The target was a bacterial Gfo/Idh/MocA-like oxidoreductase N-terminal domain-containing protein.

Target sequence: MHVLLIGLGNMGKKYLRKIKELGLNPVICDIDPEKANVCNECPFYCHIGDIKEEVQKVIIAVDPKDHVRLAKEFLEKGIPVLLEKPPALTSKEFEEIVENPNLEISEIELYSEAVKNFPTDVEPEEIVIERLNKGSGYINPLWDLAWHDLYVLQYLFGDVEAEEVNRKNGIWEIKGKVKNVPFTLRVAWNYPEEQKRVWRIKTKKGEILMDFIKEELAYGNYKRQRLYGDKLGEMVRDFLSGVRREGSTRRALNNLRILESLKI

Starting minibinder: MREEIMKLKREFLEVLEEVERAFDRWKRSGSPEDRAEFLRLLEKLDRYYDKLAQAAQWLEDNGEDMGLEEVLRKAGMRTSKYYMHRN

Computed backbone of the complex, before any changes:
């Protein structure tokens, strides 16, 4: 199987590691010729037009301005594509490829233990979400961090609408509804206290707690269980083996529309 | 920061070994005192686990990898059986 990996930035190198852990050497494409040294056993090209191999699967992790253009090249040939978030800079541009059945968008947090083990038949009354990162990030936290919680909301509960956005003390806060259930989503880089990636979900039967750093889920008399999974490895294995998770393109389109609609 | 993380990793693994030894001693003796010590050490391990998970997330966000993800995964596999005894 010839897998094409386009882009060897920080995320692309993580993909390369996971592909190699599956016993594969991908075909690599990166405009920077110095990236050829990252994997001597991997065929390397600076331009997609020079690729000699007949590729069966493509993973794309480049600057988002190039995502749709590059994805189209392979989608038009019926080749499955896994595209990193955000898939485009605008919803209008993403609409050019959103309907293609061979397209998947990266949704790594759906592989988190809290999401994989999330109970059925939950009727939430209120959802409070914090993704407060201690590290430095210069991409707007709404696009870089809130992106994840917005697609998880859609995955677990359905349609999401954002109603307002606010910024205070370096923390961005989105308030909205998922299927008429209010949520509050707070995101930040350079958070001065201990990092948080937590969900608190109020229900009539009690509170559900999800922790995406500890990989924990708590509700009722559920005992804490420490299973630290390989989220990226699982996502890559699923994509390469043809296991499809439905709806990633729709959720990404909705994320783009939500983020575009916020007045900031 | 790398030195602090390396120290944390070493201390975590030391506590993990203490937990394993305490579990074995309790299983041999059956005594309430040995069970209490095992549970105390398991709580100590949880605190180190939390700190290491925080460090792993910070490293990932900064594009660094010190093998903490694999350490945490392997430790989870080694310790999963201990948490059935917490209550």
């Amino acid at each position: 199987m010839h897998v094409l990996l386009i882009g060897l930035g920080n995320m692309g190198k993580k993909y390369l590691r996971k592909i190699k852990e599956l016993g594969l050497n991908p075909v690599i494409c990166d405009i920077d010729p110095e990236k050829a040294n990252v994997c001597n056993e991997c065929p390397f090209y600076c331009h997609i037009g020079d690729i000699k191999e007949e590729v069966q699967k493509v993973i794309i992790a480049v600057d988002p301005k190039d995502h749709v253009r590059l994805a189209k090249e392979f989608l038009e040939k019926g080749i499955p594509v896994l595209l990193e978030k955000p898939p485009a800079l605008t919803s209008k541009e993403f609409e050019e490829i959103v309907e293609n059945p061979n397209l998947e968008i990266s949704e790594i947090e759906l592989y988190s233990e809290a999401v994989k083990n999330f109970p059925t038949d939950v009727e939430p009354e209120e959802i409070v979400i914090e993704r407060l990162n201690k590290g430095s990030g210069y991409i707007n936290p709404l696009w870089d961090l809130a992106w994840h919680d917005l697609y998880v909301l859609q995955y677990l509960f359905g349609d999401v609408e954002a109603e307002e956005v606010n910024r205070k003390n370096g923390i961005w806060e989105i308030k909205g509804k998922v299927k008429n259930v209010p949520f509050t989503l707070r995101v930040a880089w350079n958070y001065p206290e201990e990092q948080k990636r937590v969900w608190r979900i109020k229900t009539k039967k009690g509170e559900i707690l999800m922790d995406f750093i500890k990989e924990e889920l708590a509700y009722g008399n559920y005992k804490r269980q420490r299973l630290y999974g390989d989220k990226l490895g699982e996502m890559v294995r699923d994509f390469l083996s043809g296991v499809r998770r439905e709806g990633s393109t729709r959720r990404a389109l909705n994320n783009l529309r939500i983020l575009e609609s916020l007045k900031i | 920061m790398r030195e602090e993380i390396m120290k944390l990793k070493r201390e975590f693994l030391e506590v993990l070994e203490e937990v394993e030894r305490a579990f074995d001693r309790w299983k041999r003796s059956g005594s309430p005192e040995d069970r209490a010590e095992f549970l105390r050490l398991l709580e100590k391990l949880d605190r180190y686990y939390d700190k290491l998970a925080q460090a792993a997330q910070w490293l990932e966000d900064n594009g660094e990898d010190m093998g903490l993800e694999e350490v945490l995964r392997k430790a989870g596999m080694r310790t999963s059986k201990y948490y059935m005894h917490r209550n």

All structures and changes in binding were computed predictions, not measurements.

The first step swapped Y49I, Q54D and E60D in the binder's second helix. Y49 had rested against target R226, Q54 had lain against target E194 and I213 while hydrogen-bonding to Q195, and the E60 backbone had bonded to target K14. The variant was a poorer predicted binder, so the starting design remained the incumbent. It could not be placed reliably on the target, leaving the cause open.

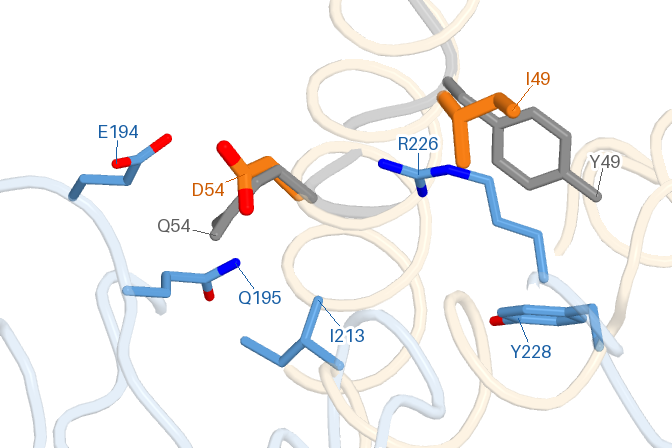
Q54D and Y49I overlaid on the earlier pose, with old side chains gray, new ones orange, and target E194, Q195, I213 and R226 blue. Dashes in these pictures mark polar contacts in a single prediction; a bond that most other predictions lack is treated as absent in the text.

Step two combined Q54A and Q57W with Y83W in the third helix. Q54 had bonded to target Q195, Q57 had bonded to target R197 and leaned on I213, and Y83 had grazed target R226. The set was predicted to diminish binding sharply and was dropped. No dependable pose emerged; tryptophan may have been too bulky for position 57.

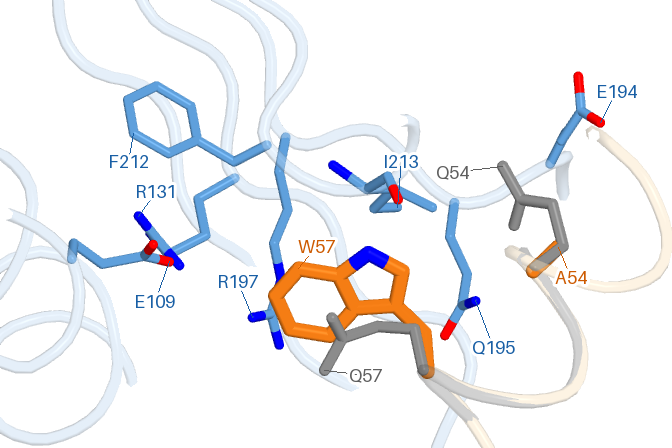
Q54A and Q57W overlaid on the earlier pose near target Q195, R197 and I213.

Step three put D50W, Q57Y and E60Y into the second helix. D50 had formed salt bridges with target K214 and R226, while Q57 and E60 had bonded to target R197 and K14, respectively. By the model, this variant was far less likely to bind than the incumbent. Its placement was uncertain, but trading acids for aromatic rings probably suited these basic partners poorly.

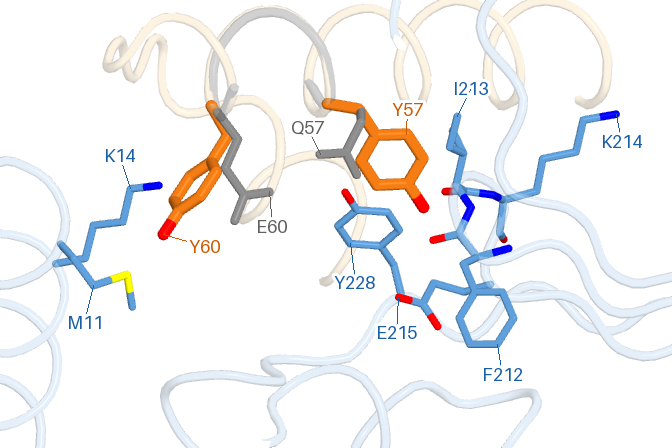
Q57Y and E60Y overlaid on the earlier pose near target K14, I213 and K214.

Step four made D46S and E60D in the second helix, G63N in the following loop and G76L in the third helix. D46 had paired with target R226, and the E60 backbone with target K14. G63 had lacked a steady partner, and G76 had only brushed target R226. The swaps were predicted to boost binding, and this design became the incumbent.

In a shifted pose, S46 hydrogen-bonded to target R226, and D60 added a salt bridge to its backbone bond with target K14. N63 met target N10 and bonded to K14, L76 settled against target R226, L227 and Y228, and binder Y49 gained a bond to the target's K214 backbone. Replacing the glycines plausibly filled unused space, though no swap was tested alone.

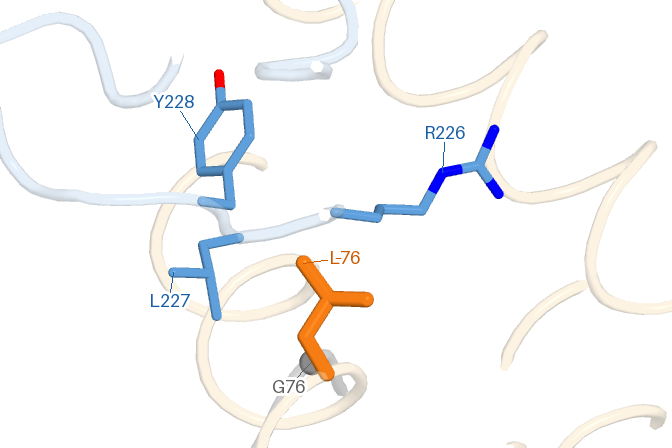
G76L beside target R226, L227 and Y228.

Step five tried Q54F, the loop swap D65N and the third-helix swap E69S. Q54 had still bonded to target Q195, D65 had formed a salt bridge with target R17, and E69 had touched target Y228 near the like-charged D230. The result was a much poorer predicted binder and was set aside. Lost polar contacts may have mattered, but there was no trustworthy pose to check.

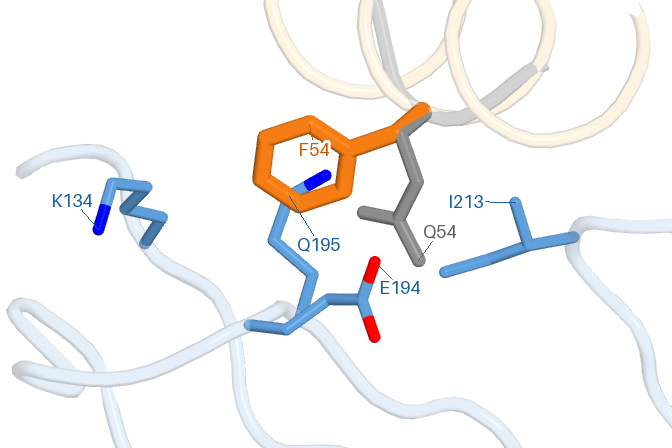
Q54F overlaid on the earlier pose near target E194, Q195 and I213.

Step six introduced N62E, N63S, E69Q and R73K, running from the second helix into the third. N62 had skimmed target G135, N63 had engaged target N10 and K14, and E69 and R73 had touched target Y228 and D230, respectively. These swaps were expected to hurt badly, and none was kept. With the placement unresolved, contacts could not explain why fairly mild changes cost so much.

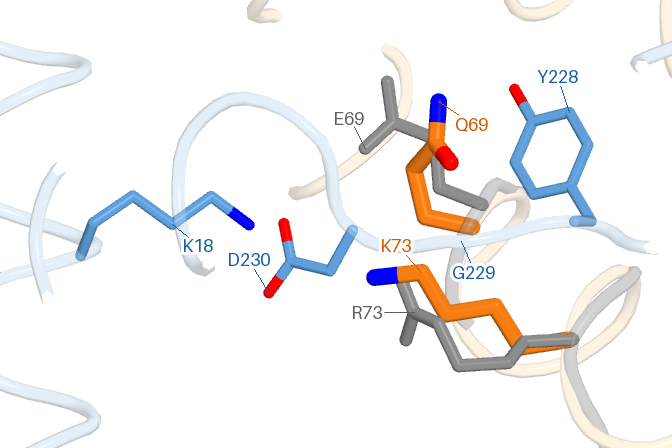
R73K and E69Q overlaid on the earlier pose near target K18, Y228 and D230.

Step seven joined the reversion S46D to Y49A, Q54N and, at the binder's tail, N87R. S46 and Y49 had both contacted target R226, with Y49 also bonding to target K214. Q54 had bonded to target Q195, and N87 had scarcely reached target K223. Predicted binding fell steeply, and the incumbent stood. No reliable pose was found, though removing the Y49 ring plausibly cost useful packing.

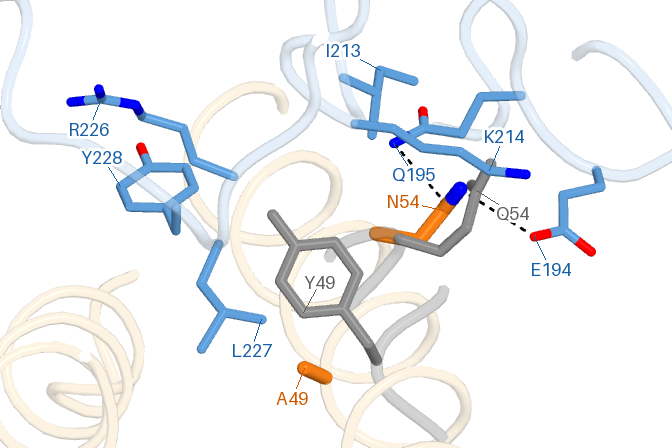
Q54N and Y49A with target Q195, I213, K214 and R226.

Step eight brought Q54I, Q57R and D61P to the second helix and L72V to the third. The glutamines had bonded to target Q195 and R197, D61 had touched target W189 and paired with R197, and L72 had leaned on target Y228. The model rated the variant far less likely to bind, and it was discarded. Its pose was unsettled. Proline may have disrupted the helix, and R57 may have repelled target R197.

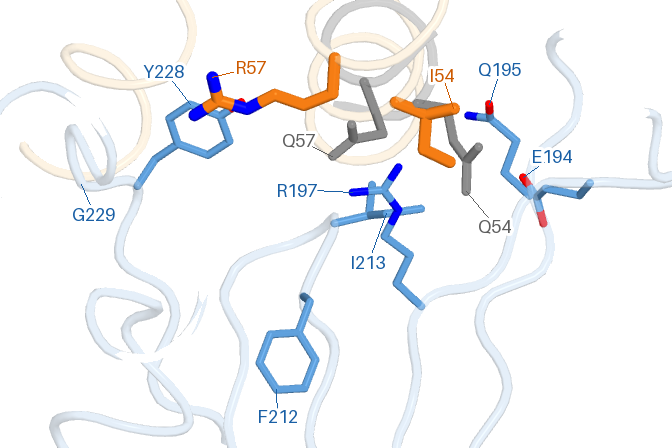
Q54I and Q57R overlaid on the earlier pose near target Q195, R197 and I213.

In step nine the swaps were D61S, E69H and R73Q. D61 had engaged target W189 and R197, while E69 and R73 had rested on target Y228 and D230. Together they were predicted to diminish binding greatly, leaving the incumbent in place. The complex could not be modelled with confidence, but losing the salt bridge to target R197 was a possible cause, shared with step eight.

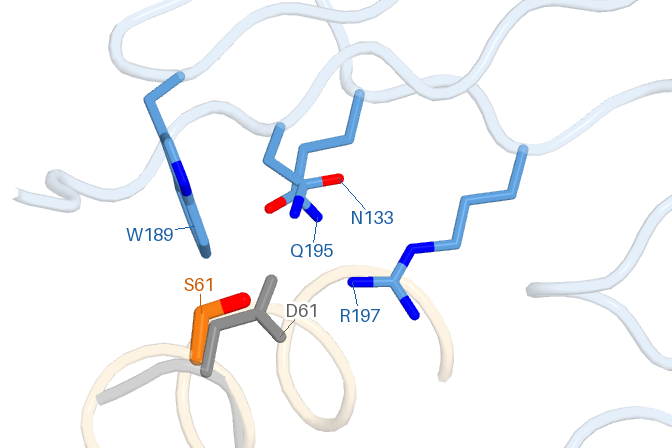
D61S overlaid on the earlier pose near target N133, W189 and R197.

Step ten paired Q54D with G67D and S80N in the third helix. Q54 had contacted target E194, Q195 and I213, whereas G67 and S80 had had no steady partners. This was a far better predicted binder, and it became the incumbent.

D54 lay against target Q195 and kept the backbone bond to it. D67 formed a salt bridge with target R17, and N80 met target L227 and Y228, bonding to the latter's backbone. Binder N62 gained a bond to the target's S136 backbone, and binder M66 reached target K13 and K14. Meanwhile, S46 lost its bond to target R226, and E69 and L72 left target Y228. The new third-helix contacts probably outweighed these losses. Q54D had also appeared in the unsuccessful first step, so its own contribution remained unclear.

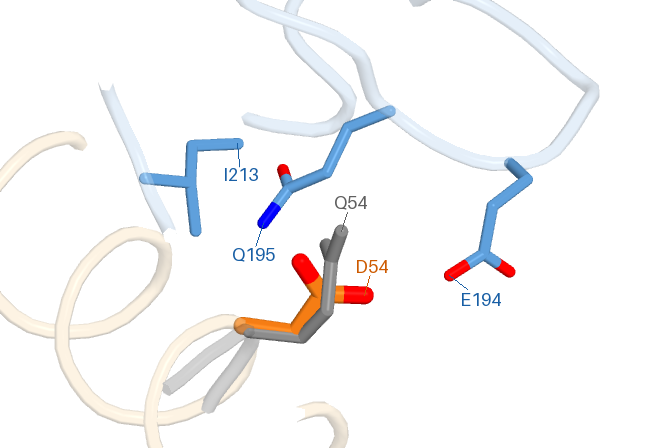
Q54D beside target E194, Q195 and I213.

Step eleven tested S46D, D54L, M66L and N87Q. S46 had grazed target R226, D54 had held target Q195, M66 had lain across target K13, K14 and R17, and N87 had bonded to the target's R224 backbone. The combination was expected to hurt considerably and was not kept. D46 regained its salt bridge and L54 touched target E194 and I213, but L66 and Q87 made no steady contacts, and binder N62 let go of target S136. Binder D50 and E69 also sat near the target acids E216 and D230. Branched leucine perhaps could not reproduce methionine's flexible reach at 66.

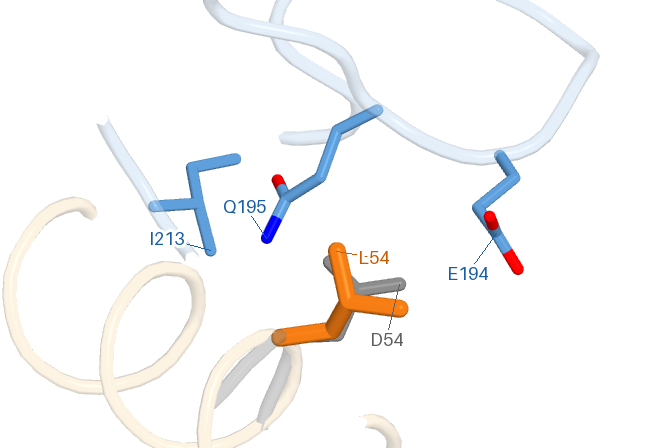
D54L beside target E194, Q195 and I213.

Step twelve made D54I, D60Q, L76W and N80W. The aspartates had engaged target Q195 and K14, and L76 and N80 had both met target Y228. By the model, binding became much less likely, so the incumbent stayed. No convincing pose resulted. Q60 lacked the charge for a salt bridge, and the tryptophans may have crowded target Y228.

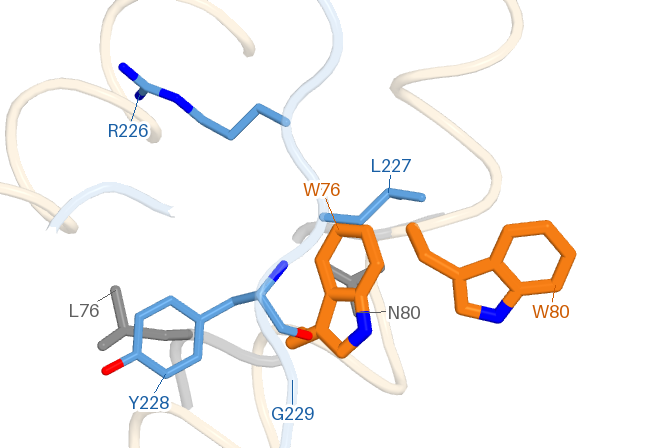
N80W and L76W overlaid on the earlier pose near target R226, L227 and Y228.

Step thirteen comprised D50N, L76F and N87W. D50 had bridged target K214 and R226, L76 had touched target Y228, and N87 had bonded to target R224. The swaps were predicted to diminish binding severely and were dropped. The placement was doubtful, though neutralizing position 50, as in step three, may have removed an electrostatic anchor.

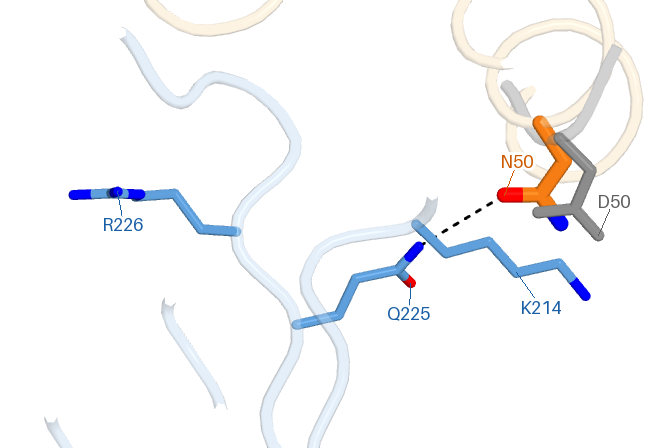
D50N beside target K214, Q225 and R226.

Step fourteen applied Y49I, N63D and M66D. Y49 had contacted target K214, R226 and Y228, N63 had met target N10 and K14, and M66 had spanned target K13, K14 and R17. The variant was a far poorer predicted binder than the incumbent. I49 had no steady partner, D63 and D66 only brushed target N10 and R17, and binder R73 left target Y228 and D230. Added negative charge apparently could not replace close packing, even beside a basic helix.

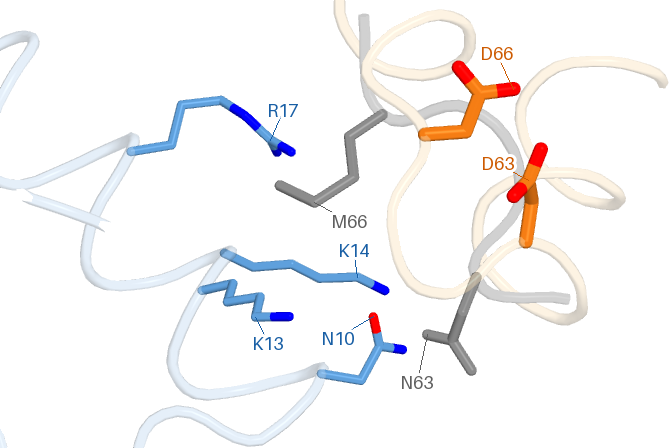
M66D and N63D with target N10, K13, K14 and R17.

The best design came from step ten and was a far better predicted binder than the start. It carried D46S, Q54D, E60D, G63N, G67D, G76L and S80N.

Final minibinder: MREEIMKLKREFLEVLEEVERAFDRWKRSGSPEDRAEFLRLLEKLSRYYDKLADAAQWLDDNNEDMDLEEVLRKALMRTNKYYMHRN

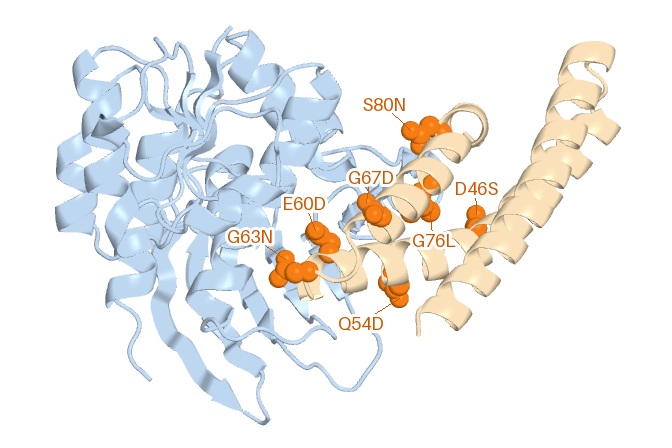
The final complex, with the target pale blue, the binder pale orange and side chains changed from the start as orange spheres.

The predictions favored binder acids matched to particular target bases: D50 with K214 and R226, D60 with K14, D61 with R197, and D67 with R17. They also favored neutral amides at binder positions 57, 63 and 80, hydrogen-bonding to target R197, K14 and the Y228 backbone. Packing came from a tyrosine at 49, a flexible methionine at 66 and a leucine at 76, while position 54 carried glutamine or aspartate in every incumbent.

Because swaps always came in groups, the warnings were inferences. The predictions disfavored designs with hydrophobic residues at 54, aromatic rings at 57 or 76, or no acid at 50 or 61, along with those that replaced binder Y49, N63 or M66.